# Reading a nanobody interface on a MerR family regulator

An arginine projects from a helix of our target, close to a patch of nonpolar side chains. Its long stem offers a surface for packing, while its charged tip can form hydrogen bonds and salt bridges. The target is a MerR family transcriptional regulator from Gammaproteobacteria, possibly a single domain of it, and the binder is a nanobody.

Target sequence: MSEQRPPIEAIDVEEPEALTLYQVCSILELRTEVVCEWVAEGVVQPSGKRLGEWRFAPGQIVRARRARRLQRDLELNTESLPLVLDLLGELEQLRARLRLFEKRFLE

Starting nanobody: QVQLQESGGGLVQAGGSLRLSCAASGSITDLDVMTWYRQAPGKQREWVATMYDADFIQYASSVEGRFTLSRDNAKNTVYLQMNSLKPEDTAVYYCNLLLYIQGYWGQGTQVTVSS

Predicted complex (target, then binder):
Amino acid sequence: MSEQRPPIEAIDVEEPEALTLYQVCSILELRTEVVCEWVAEGVVQPSGKRLGEWRFAPGQIVRARRARRLQRDLELNTESLPLVLDLLGELEQLRARLRLFEKRFLE
Amino acid sequence: QVQLQESGGGLVQAGGSLRLSCAASGSITDLDVMTWYRQAPGKQREWVATMYDADFIQYASSVEGRFTLSRDNAKNTVYLQMNSLKPEDTAVYYCNLLLYIQGYWGQGTQVTVSS
């Protein structure tokens, strides 16, 4: 159920621009081919249907940095990265749920 | 567990300056994507600025040229330097850290700019 929104005086039209492929490659210091492979394998998931239209939300930058670290440190092939990233994400979610549970029982 | 602590807020005259800090502590090795938001009473939360790294920062048009983000990685702290402050900048300022898949929020710091 959505609540009534505040009056129109709210300034809500400007949001950060999602990043282009060029910007992502620059930030990560990765070649275009690597990022394209990562999109194809599901390591990162931009919006947009074509390479020039891809837009990456901030969370995808964080995910990409983690993927880079994992690949470097564990020498994982690209095909394994989505599974490892998803397992780590699930682990973090479970830990967060556990902390909420513990907080409730300590009150 | 990661904790964020904002500081540096206060009351300032229009045209003045403040520097906000957002310090990250706990189980953290590096900062990642840091974003500042602000919220005035009765208004939606408004994006202010996002830092992806020291050389890639985005600012909202209402603050560009007046506000500057920087970071001190040794202290796990991000700074928001606010110059030429206006009454319209009055709000609670929140920092947000995206680290891995989780977003962490601070409790906010009040900035009040008087005429």
């Amino acid at each position: 159920m959505s609540e009534q929104r505040p009056p129109i005086e709210a300034i809500d039209v400007e949001e950060p621009e999602a990043l282009t492929l060029y910007q992502v490659c620059s930030i990560l210091e990765l070649r275009t081919e690597v990022v394209c492979e990562w999109v194809a394998e599901g390591v990162v998931q931009p919006s947009g249907k074509r390479l020039g239209e891809w837009r990456f939300a901030p969370g995808q930058i964080v995910r990409a940095r983690r993927a880079r670290r994992l690949q470097r440190d564990l020498e994982l092939n690209t095909e394994s990265l989505p599974l490892v990233l998803d397992l780590l994400g699930e682990l973090e979610q479970l830990r967060a749920r556990l902390r909420l549970f513990e907080k409730r029982f300590l009150e | 567990q990661v904790q964020l602590q904002e500081s540096g807020g206060g009351l300032v005259q229009a045209g003045g300056s403040l520097r906000l800090s957002c310090a990250a502590s706990g189980s953290i090795t590096d900062l990642d994507v840091m974003t500042w938001y602000r919220q005035a009473p009765g208004k939606q939360r408004e994006w202010v600025a996002t830092m992806y790294d020291a050389d890639f920062i985005q600012y909202a048009s209402s603050v560009e040229g007046r506000f500057t983000l920087s970071r001190d990685n040794a202290k796990n702290t991000v700074y928001l330097q606010m110059n030429s402050l206006k009454p319209e900048d009055t709000a609670v300022y929140y920092c947000n850290l995206l680290l891995y898949i989780q977003g962490y929020w601070g409790q906010g710091t009040q900035v009040t700019v008087s005429s």

All structures and binding effects here are computed predictions, with no experimental measurement behind them. Numbering runs sequentially along each chain and follows no antibody scheme.

That arginine is the target's Arg65, initially salt-bridged to Asp32 of the binder's CDR1 loop. CDR2 lies over the target's Leu19, Ile27 and Pro58, while CDR3 reaches from Val62 toward Gln93. Changes always refer to the binder, and each variant is built on the best design so far, the baseline.

## 1. Y100F/G103S

Under Y100F/G103S, predicted affinity moves upward. In CDR3, Tyr100 rests against the target's Arg66, whereas Phe100 also reaches Arg63, Leu85, Leu88, Gly89 and Glu92. Losing the hydroxyl plausibly lets the ring settle among leucines and arginine stems. Position 103 makes no lasting contact either way, though its effect is not isolated. Both changes enter the baseline.

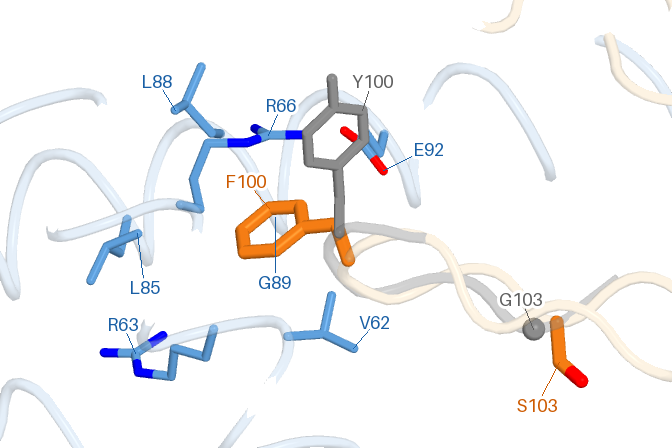
Y100F/G103S near Arg66, Leu85 and Leu88, with old side chains gray, new ones orange and target residues blue. In every panel, a dashed line is a polar contact in that particular model; some don't hold up in repeat predictions, and the text doesn't count them.

## 2. Y52L/L99V/I101R

For the Y52L/L99V/I101R variant, we'd expect binding to be much weaker than the baseline's. In CDR2, Leu52 keeps the target's Leu19 and Pro58 but misses Ile27 and Ile61, which tyrosine reaches. Arg101 only grazes the helix that isoleucine lies against, and position 99 stays marginal. Thinner packing in both loops may be responsible.

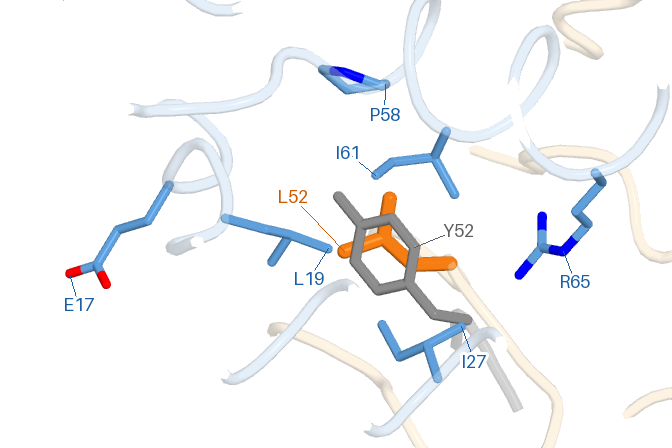
Y52L beside the target's Leu19, Ile27, Pro58 and Ile61.

## 3. L98S/I101Y

With L98S/I101Y installed, the nanobody is predicted to be a far inferior binder. CDR3's Leu98 covers the target's Pro58 and Val62, a nonpolar surface that small, polar serine largely abandons. Tyr101 keeps the target's Glu92 but loses Gly89 and Gln93, and the binder's Asp32 gives up its salt bridge.

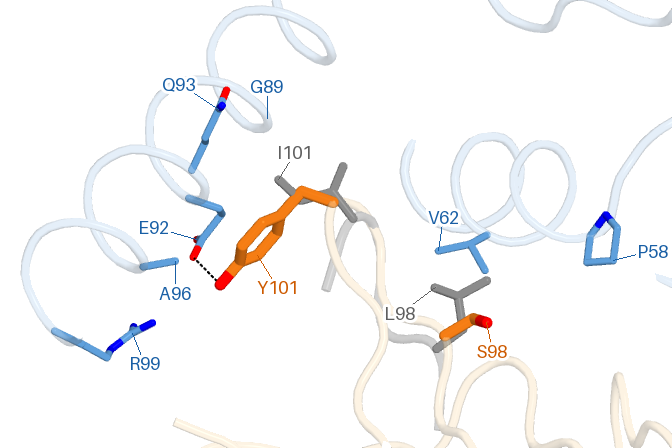
L98S/I101Y with the target's Pro58, Val62 and Glu92.

## 4. Y52F/D53H/F56D

Under Y52F/D53H/F56D, computed affinity drops. All of these sit in CDR2. Phe52 gains the target's Pro16 but loses Ile27 and Ile61, and His53 trades a salt bridge with Arg65 for contact with Ile27. Asp56 keeps Ile27 but leaves Leu19 and Gln23; a carboxylate is probably poor cover for this greasy patch.

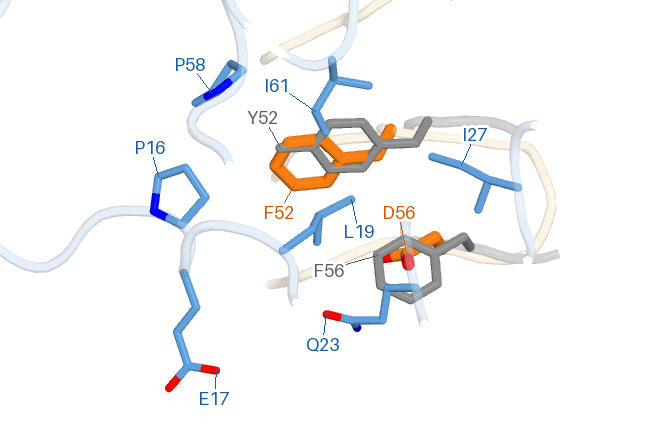
Y52F/F56D near the target's Pro16, Leu19, Gln23 and Ile27.

## 5. F56G/F100L

For F56G/F100L, we'd expect far weaker binding than the baseline's. No reliable binding pose emerges, so we can reason only from what is removed: the ring over the target's Leu19 and Ile27, and the ring beside Leu85 and Leu88.

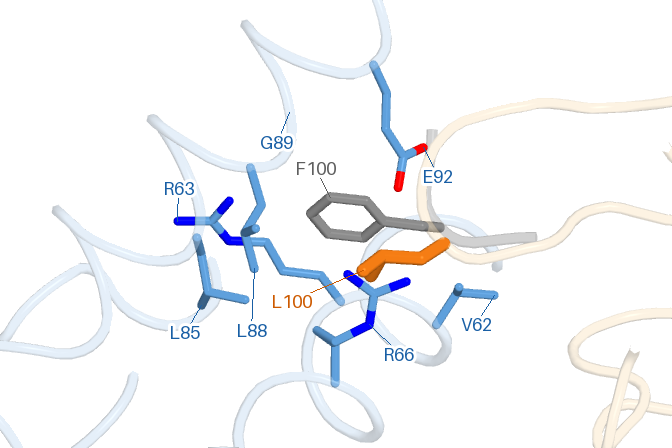
F100L laid onto the earlier pose, near the target's Arg66, Leu85 and Leu88.

## 6. T29W/F56D/I101L

With T29W/F56D/I101L installed, the model gives a much poorer binder. Trp29 in CDR1 gains contact with the target's Arg69, but Asp56 again leaves Leu19 and Gln23, and Leu101 retains only Gly89. The new contact apparently cannot offset these losses.

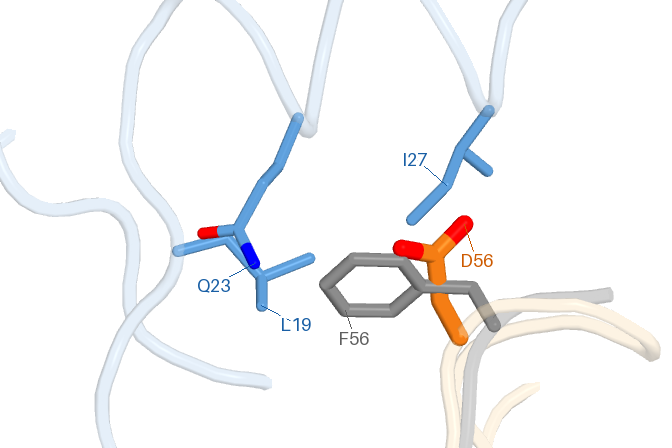
F56D facing the target's Leu19, Gln23 and Ile27.

## 7. Y52P/L99F

Under Y52P/L99F, predicted affinity falls sharply. The complex cannot be placed with confidence. Proline removes the binder's Tyr52 ring and constrains a backbone that hydrogen-bonds to the target's Arg65, while Phe99 adds bulk at a marginal position. Either could contribute.

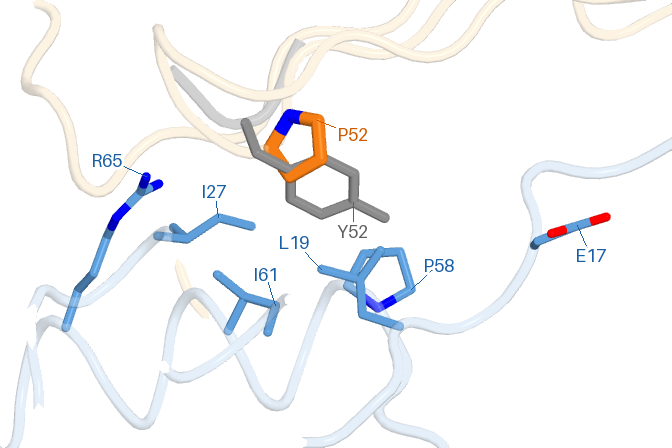
Y52P superposed on the earlier pose, beside the target's Leu19, Ile61 and Arg65.

## 8. L99D/F100L/I101P

For L99D/F100L/I101P, we'd expect binding on par with the baseline's. Leu100 leaves the ring's pocket for the target's Gly59 and Val62, and its backbone bonds to Arg66. The binder's Asp99 adds a salt bridge to that arginine, while Pro101 preserves isoleucine's contacts. New polar bonds may compensate for the lost ring. The baseline stays.

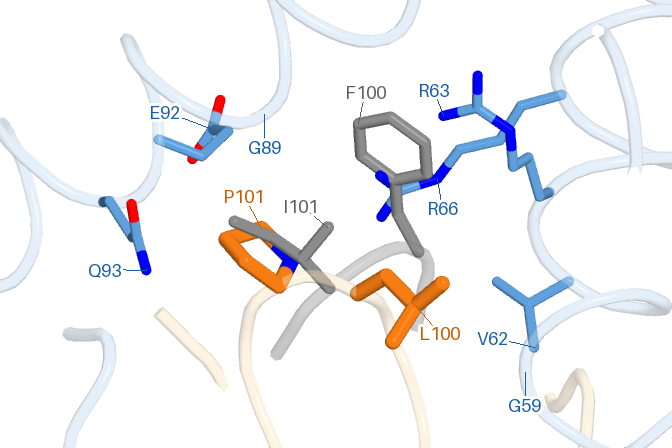
F100L/I101P among the target's Val62, Arg66, Gly89 and Glu92.

## 9. T50L/Y52Q/I101L

With T50L/Y52Q/I101L installed, we predict a far inferior binder. No dependable pose is found. The changes enlarge a CDR2 residue skimming the target's Pro16, remove the ring at 52 and reshape position 101, and we cannot apportion the loss.

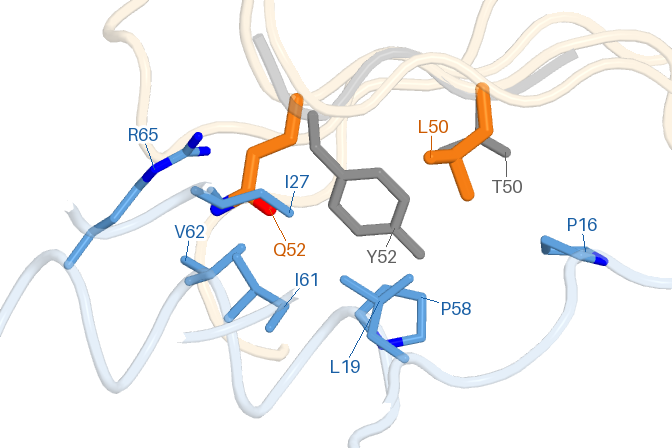
T50L/Y52Q laid onto the earlier pose, near the target's Pro16, Leu19 and Pro58.

## 10. Y52Q/I101V

Under Y52Q/I101V, modelled affinity moves downward. Gln52 keeps the target's Pro58 and the backbone bond to Arg65 but loses Leu19, Ile27 and Ile61. The shorter Val101 loses Glu92. The backbone bond alone seems unable to replace tyrosine's broad packing.

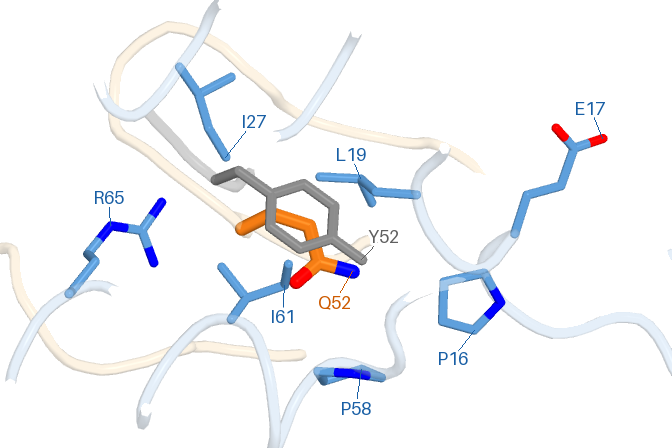
Y52Q with the target's Leu19, Pro58, Ile61 and Arg65.

## 11. V33Q/L99G

For V33Q/L99G, expected binding is about equal to the baseline's. The pose shifts: in CDR1, Gln33 exchanges valine's contact with the target's Val62 for a hydrogen bond to Arg65, and the Gly99 backbone bonds to Arg66. The binder's Tyr52 and Leu98 both leave Pro58, so gains and losses may cancel. Neither change is kept.

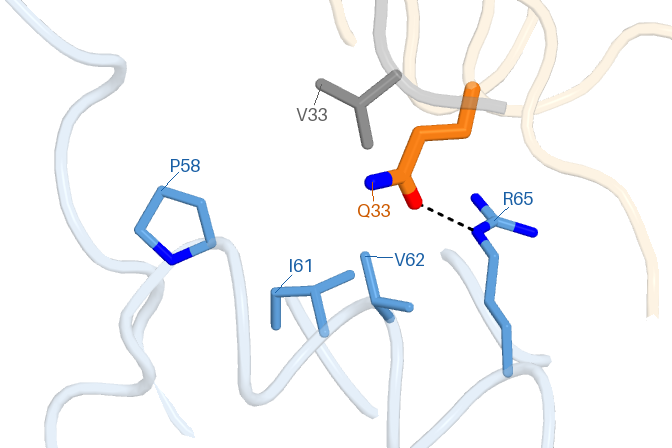
V33Q near the target's Val62 and Arg65.

## 12. T50D/Y52H/L98K/F100Y

With T50D/Y52H/L98K/F100Y installed, the nanobody is modelled as a much worse binder. Its placement is uncertain. Charges arrive at positions facing the target's Pro16, Pro58 and Val62, and both rings become more polar, which plausibly suits these nonpolar surfaces badly.

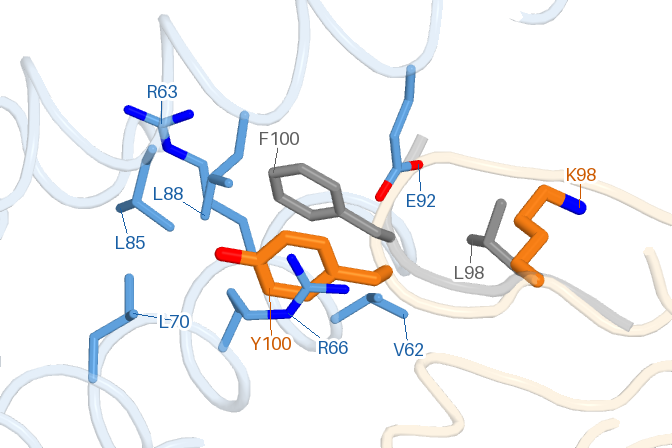
L98K/F100Y superposed on the earlier pose, near the target's Val62, Arg66 and Leu85.

## 13. D32N/I101T/Q102F

Under D32N/I101T/Q102F, predicted affinity rises. Asn32 replaces the salt bridge to the target's Arg65 with a hydrogen bond. Thr101 gives up Gly89 but hydrogen-bonds to Glu92, and Phe102 lies across Glu92, Gln93 and Ala96, which glutamine only brushes. A small hydroxyl beside a broad ring seems to suit this partly polar helix, although no change is tested alone. All join the baseline.

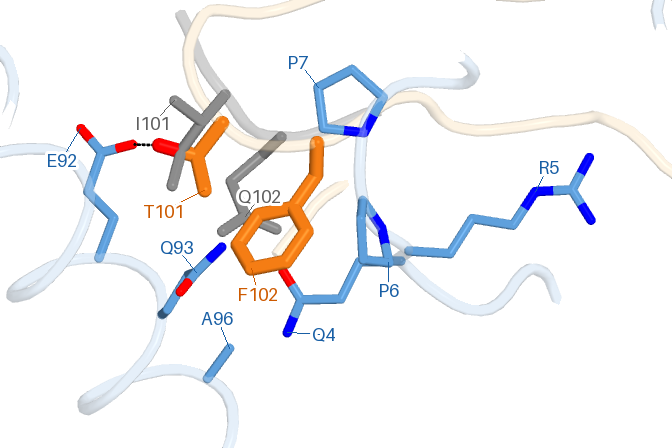
I101T/Q102F beside the target's Glu92, Gln93 and Ala96.

## 14. Y52T/D53G/F102S/S103L

For Y52T/D53G/F102S/S103L, we'd expect binding well below the new baseline's. No trustworthy pose results. The binder loses its rings at 52 and 102, along with the Asp53 charge that pairs with the target's Arg65. Leu103 replaces a serine with hardly any contact.

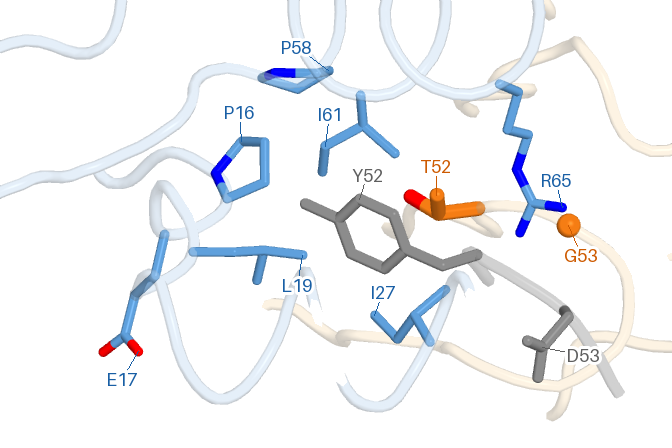
Y52T/D53G with the target's Leu19, Ile27 and Arg65.

## 15. F56Y/L98G/F100R

With F56Y/L98G/F100R installed, the prediction is a far inferior binder. The pose moves, Gly98 loses the target's Pro58 and Val62, and Arg100 leaves the ring's pocket to sit near Arg69, where like charges probably repel. Tyr56 keeps its nonpolar contacts and hydrogen-bonds to Gln23, making it the least likely culprit.

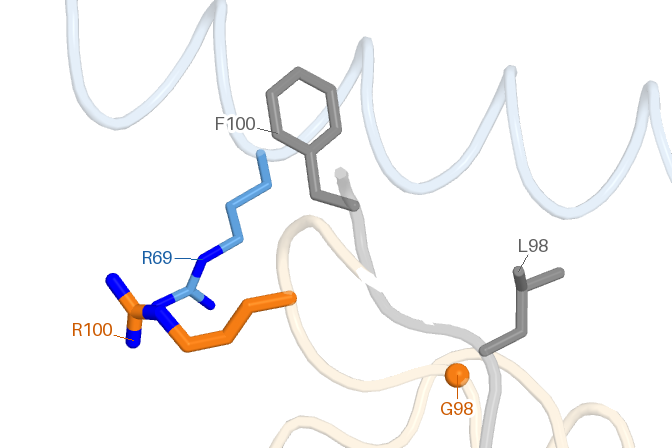
L98G/F100R near the target's Arg69, with the old binder laid onto the new pose.

## 16. V33N/Y52N/F100L

Under V33N/Y52N/F100L, computed affinity drops steeply. There is no reliable pose to inspect. Small amides replace the binder's cover for the target's Val62 and Leu19, and Leu100 comes without the changes that accompany it in variant 8.

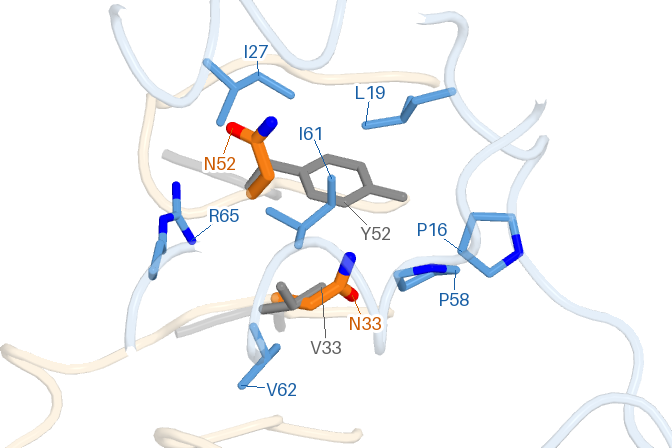
V33N/Y52N laid onto the earlier pose, near the target's Leu19, Val62 and Arg65.

## 17. N32M/Q58K/T101Y

For N32M/Q58K/T101Y, we'd expect much weaker binding than the baseline's. The binder's Lys58, in CDR2, gains a salt bridge to the target's Glu17, and Tyr101 swaps the Glu92 hydrogen bond for one to Leu85's backbone. However, Met32 loses its hold on Val62 and Arg65, and Tyr52 slips off Ile27, Pro58 and Ile61. Lost packing appears to outweigh the charge pair.

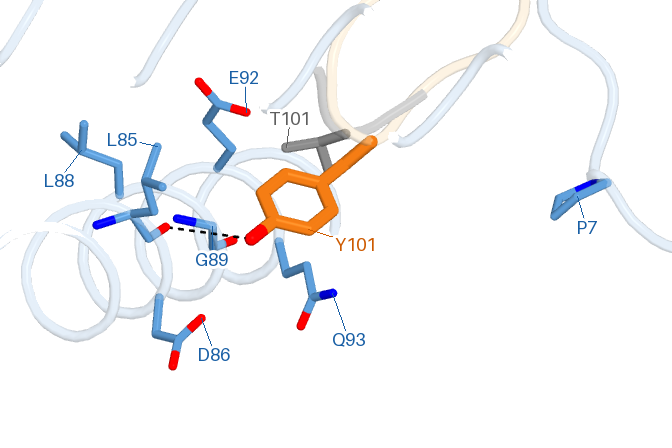
T101Y near the target's Leu85, Gly89 and Glu92.

## 18. N32Y/L98Q/F100W/F102S

With N32Y/L98Q/F100W/F102S installed, we predict a much poorer binder. Trp100 keeps the ring's contacts and adds the target's Gly89 and Glu92. But Tyr32 loses the Arg65 bond, Gln98 trades Val62 for Gly59, and Ser102 lets go of the target. These losses may mask any benefit of tryptophan.

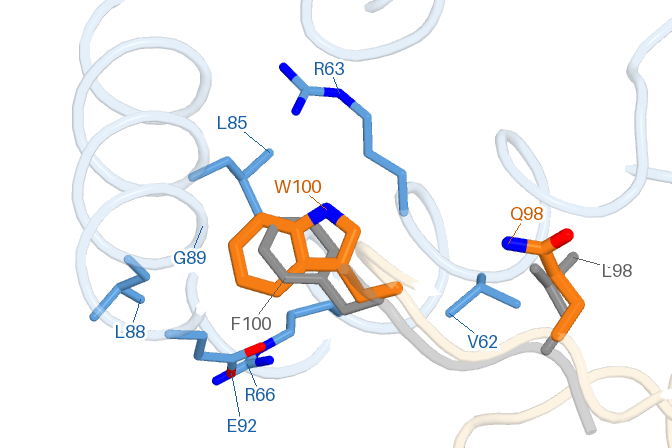
L98Q/F100W among the target's Val62, Arg66, Leu85 and Leu88.

## 19. T29W/D53S/F56M/L99A

Under T29W/D53S/F56M/L99A, predicted affinity moves upward. Flexible Met56 keeps phenylalanine's contacts with the target's Leu19, Gln23 and Ile27, and Ser53 trades the Arg65 salt bridge for contact with Ile27. The binder's Tyr52 leaves Ile27 but hydrogen-bonds to Glu17's backbone, Val33 gains Ile61, and Asn32 loses Val62 and its side-chain bond. CDR2 may simply seat better. Trp29 and Ala99 make little or no contact, so contacts reveal no role for them. All are carried forward.

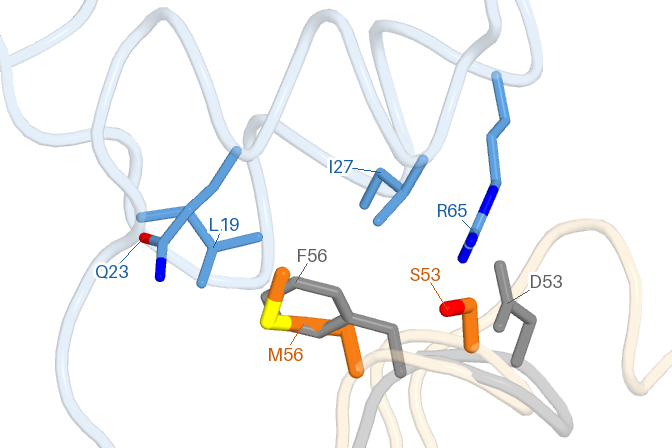
D53S/F56M beside the target's Leu19, Gln23, Ile27 and Arg65.

## What this target wants

Variant 19 is the best design overall, with a confidently modelled interface and far stronger predicted binding than the starting nanobody.

Final nanobody: QVQLQESGGGLVQAGGSLRLSCAASGSIWDLNVMTWYRQAPGKQREWVATMYSADMIQYASSVEGRFTLSRDNAKNTVYLQMNSLKPEDTAVYYCNLLAFTFSYWGQGTQVTVSS

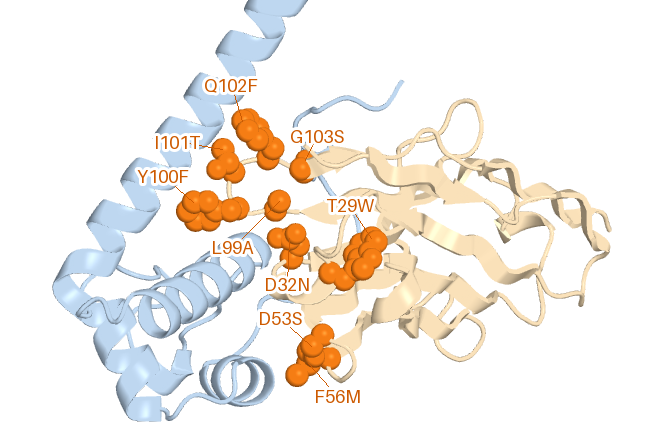
The final complex, with the target pale blue, the binder pale orange and side chains that differ from the start as orange spheres.

The predictions favor a nonpolar core. Keep the binder's Tyr52 over the target's Leu19, Pro58 and Ile61, and Leu98 over Pro58 and Val62. Every variant replacing either fares worse, though always with other changes present. Position 56 suits methionine or phenylalanine against Leu19 and Ile27.

In CDR3, they favor Phe100 between the target's arginine stems and leucines, Thr101 bonding to Glu92, and Phe102 lying over Gln93 and Ala96. Position 99 is more forgiving, accepting alanine, glycine or aspartate in suitable company. The binder's framework also contributes, with Trp47 and Ser61 holding the target loop around Glu14.

The target's Arg65 needs no salt bridge in the final model, where binder backbone at 30, 32 and 52 satisfies it. The predictions argue against small or polar replacements in the core, aspartate at 56, arginine at 100, and new charge pairs gained at the cost of packing.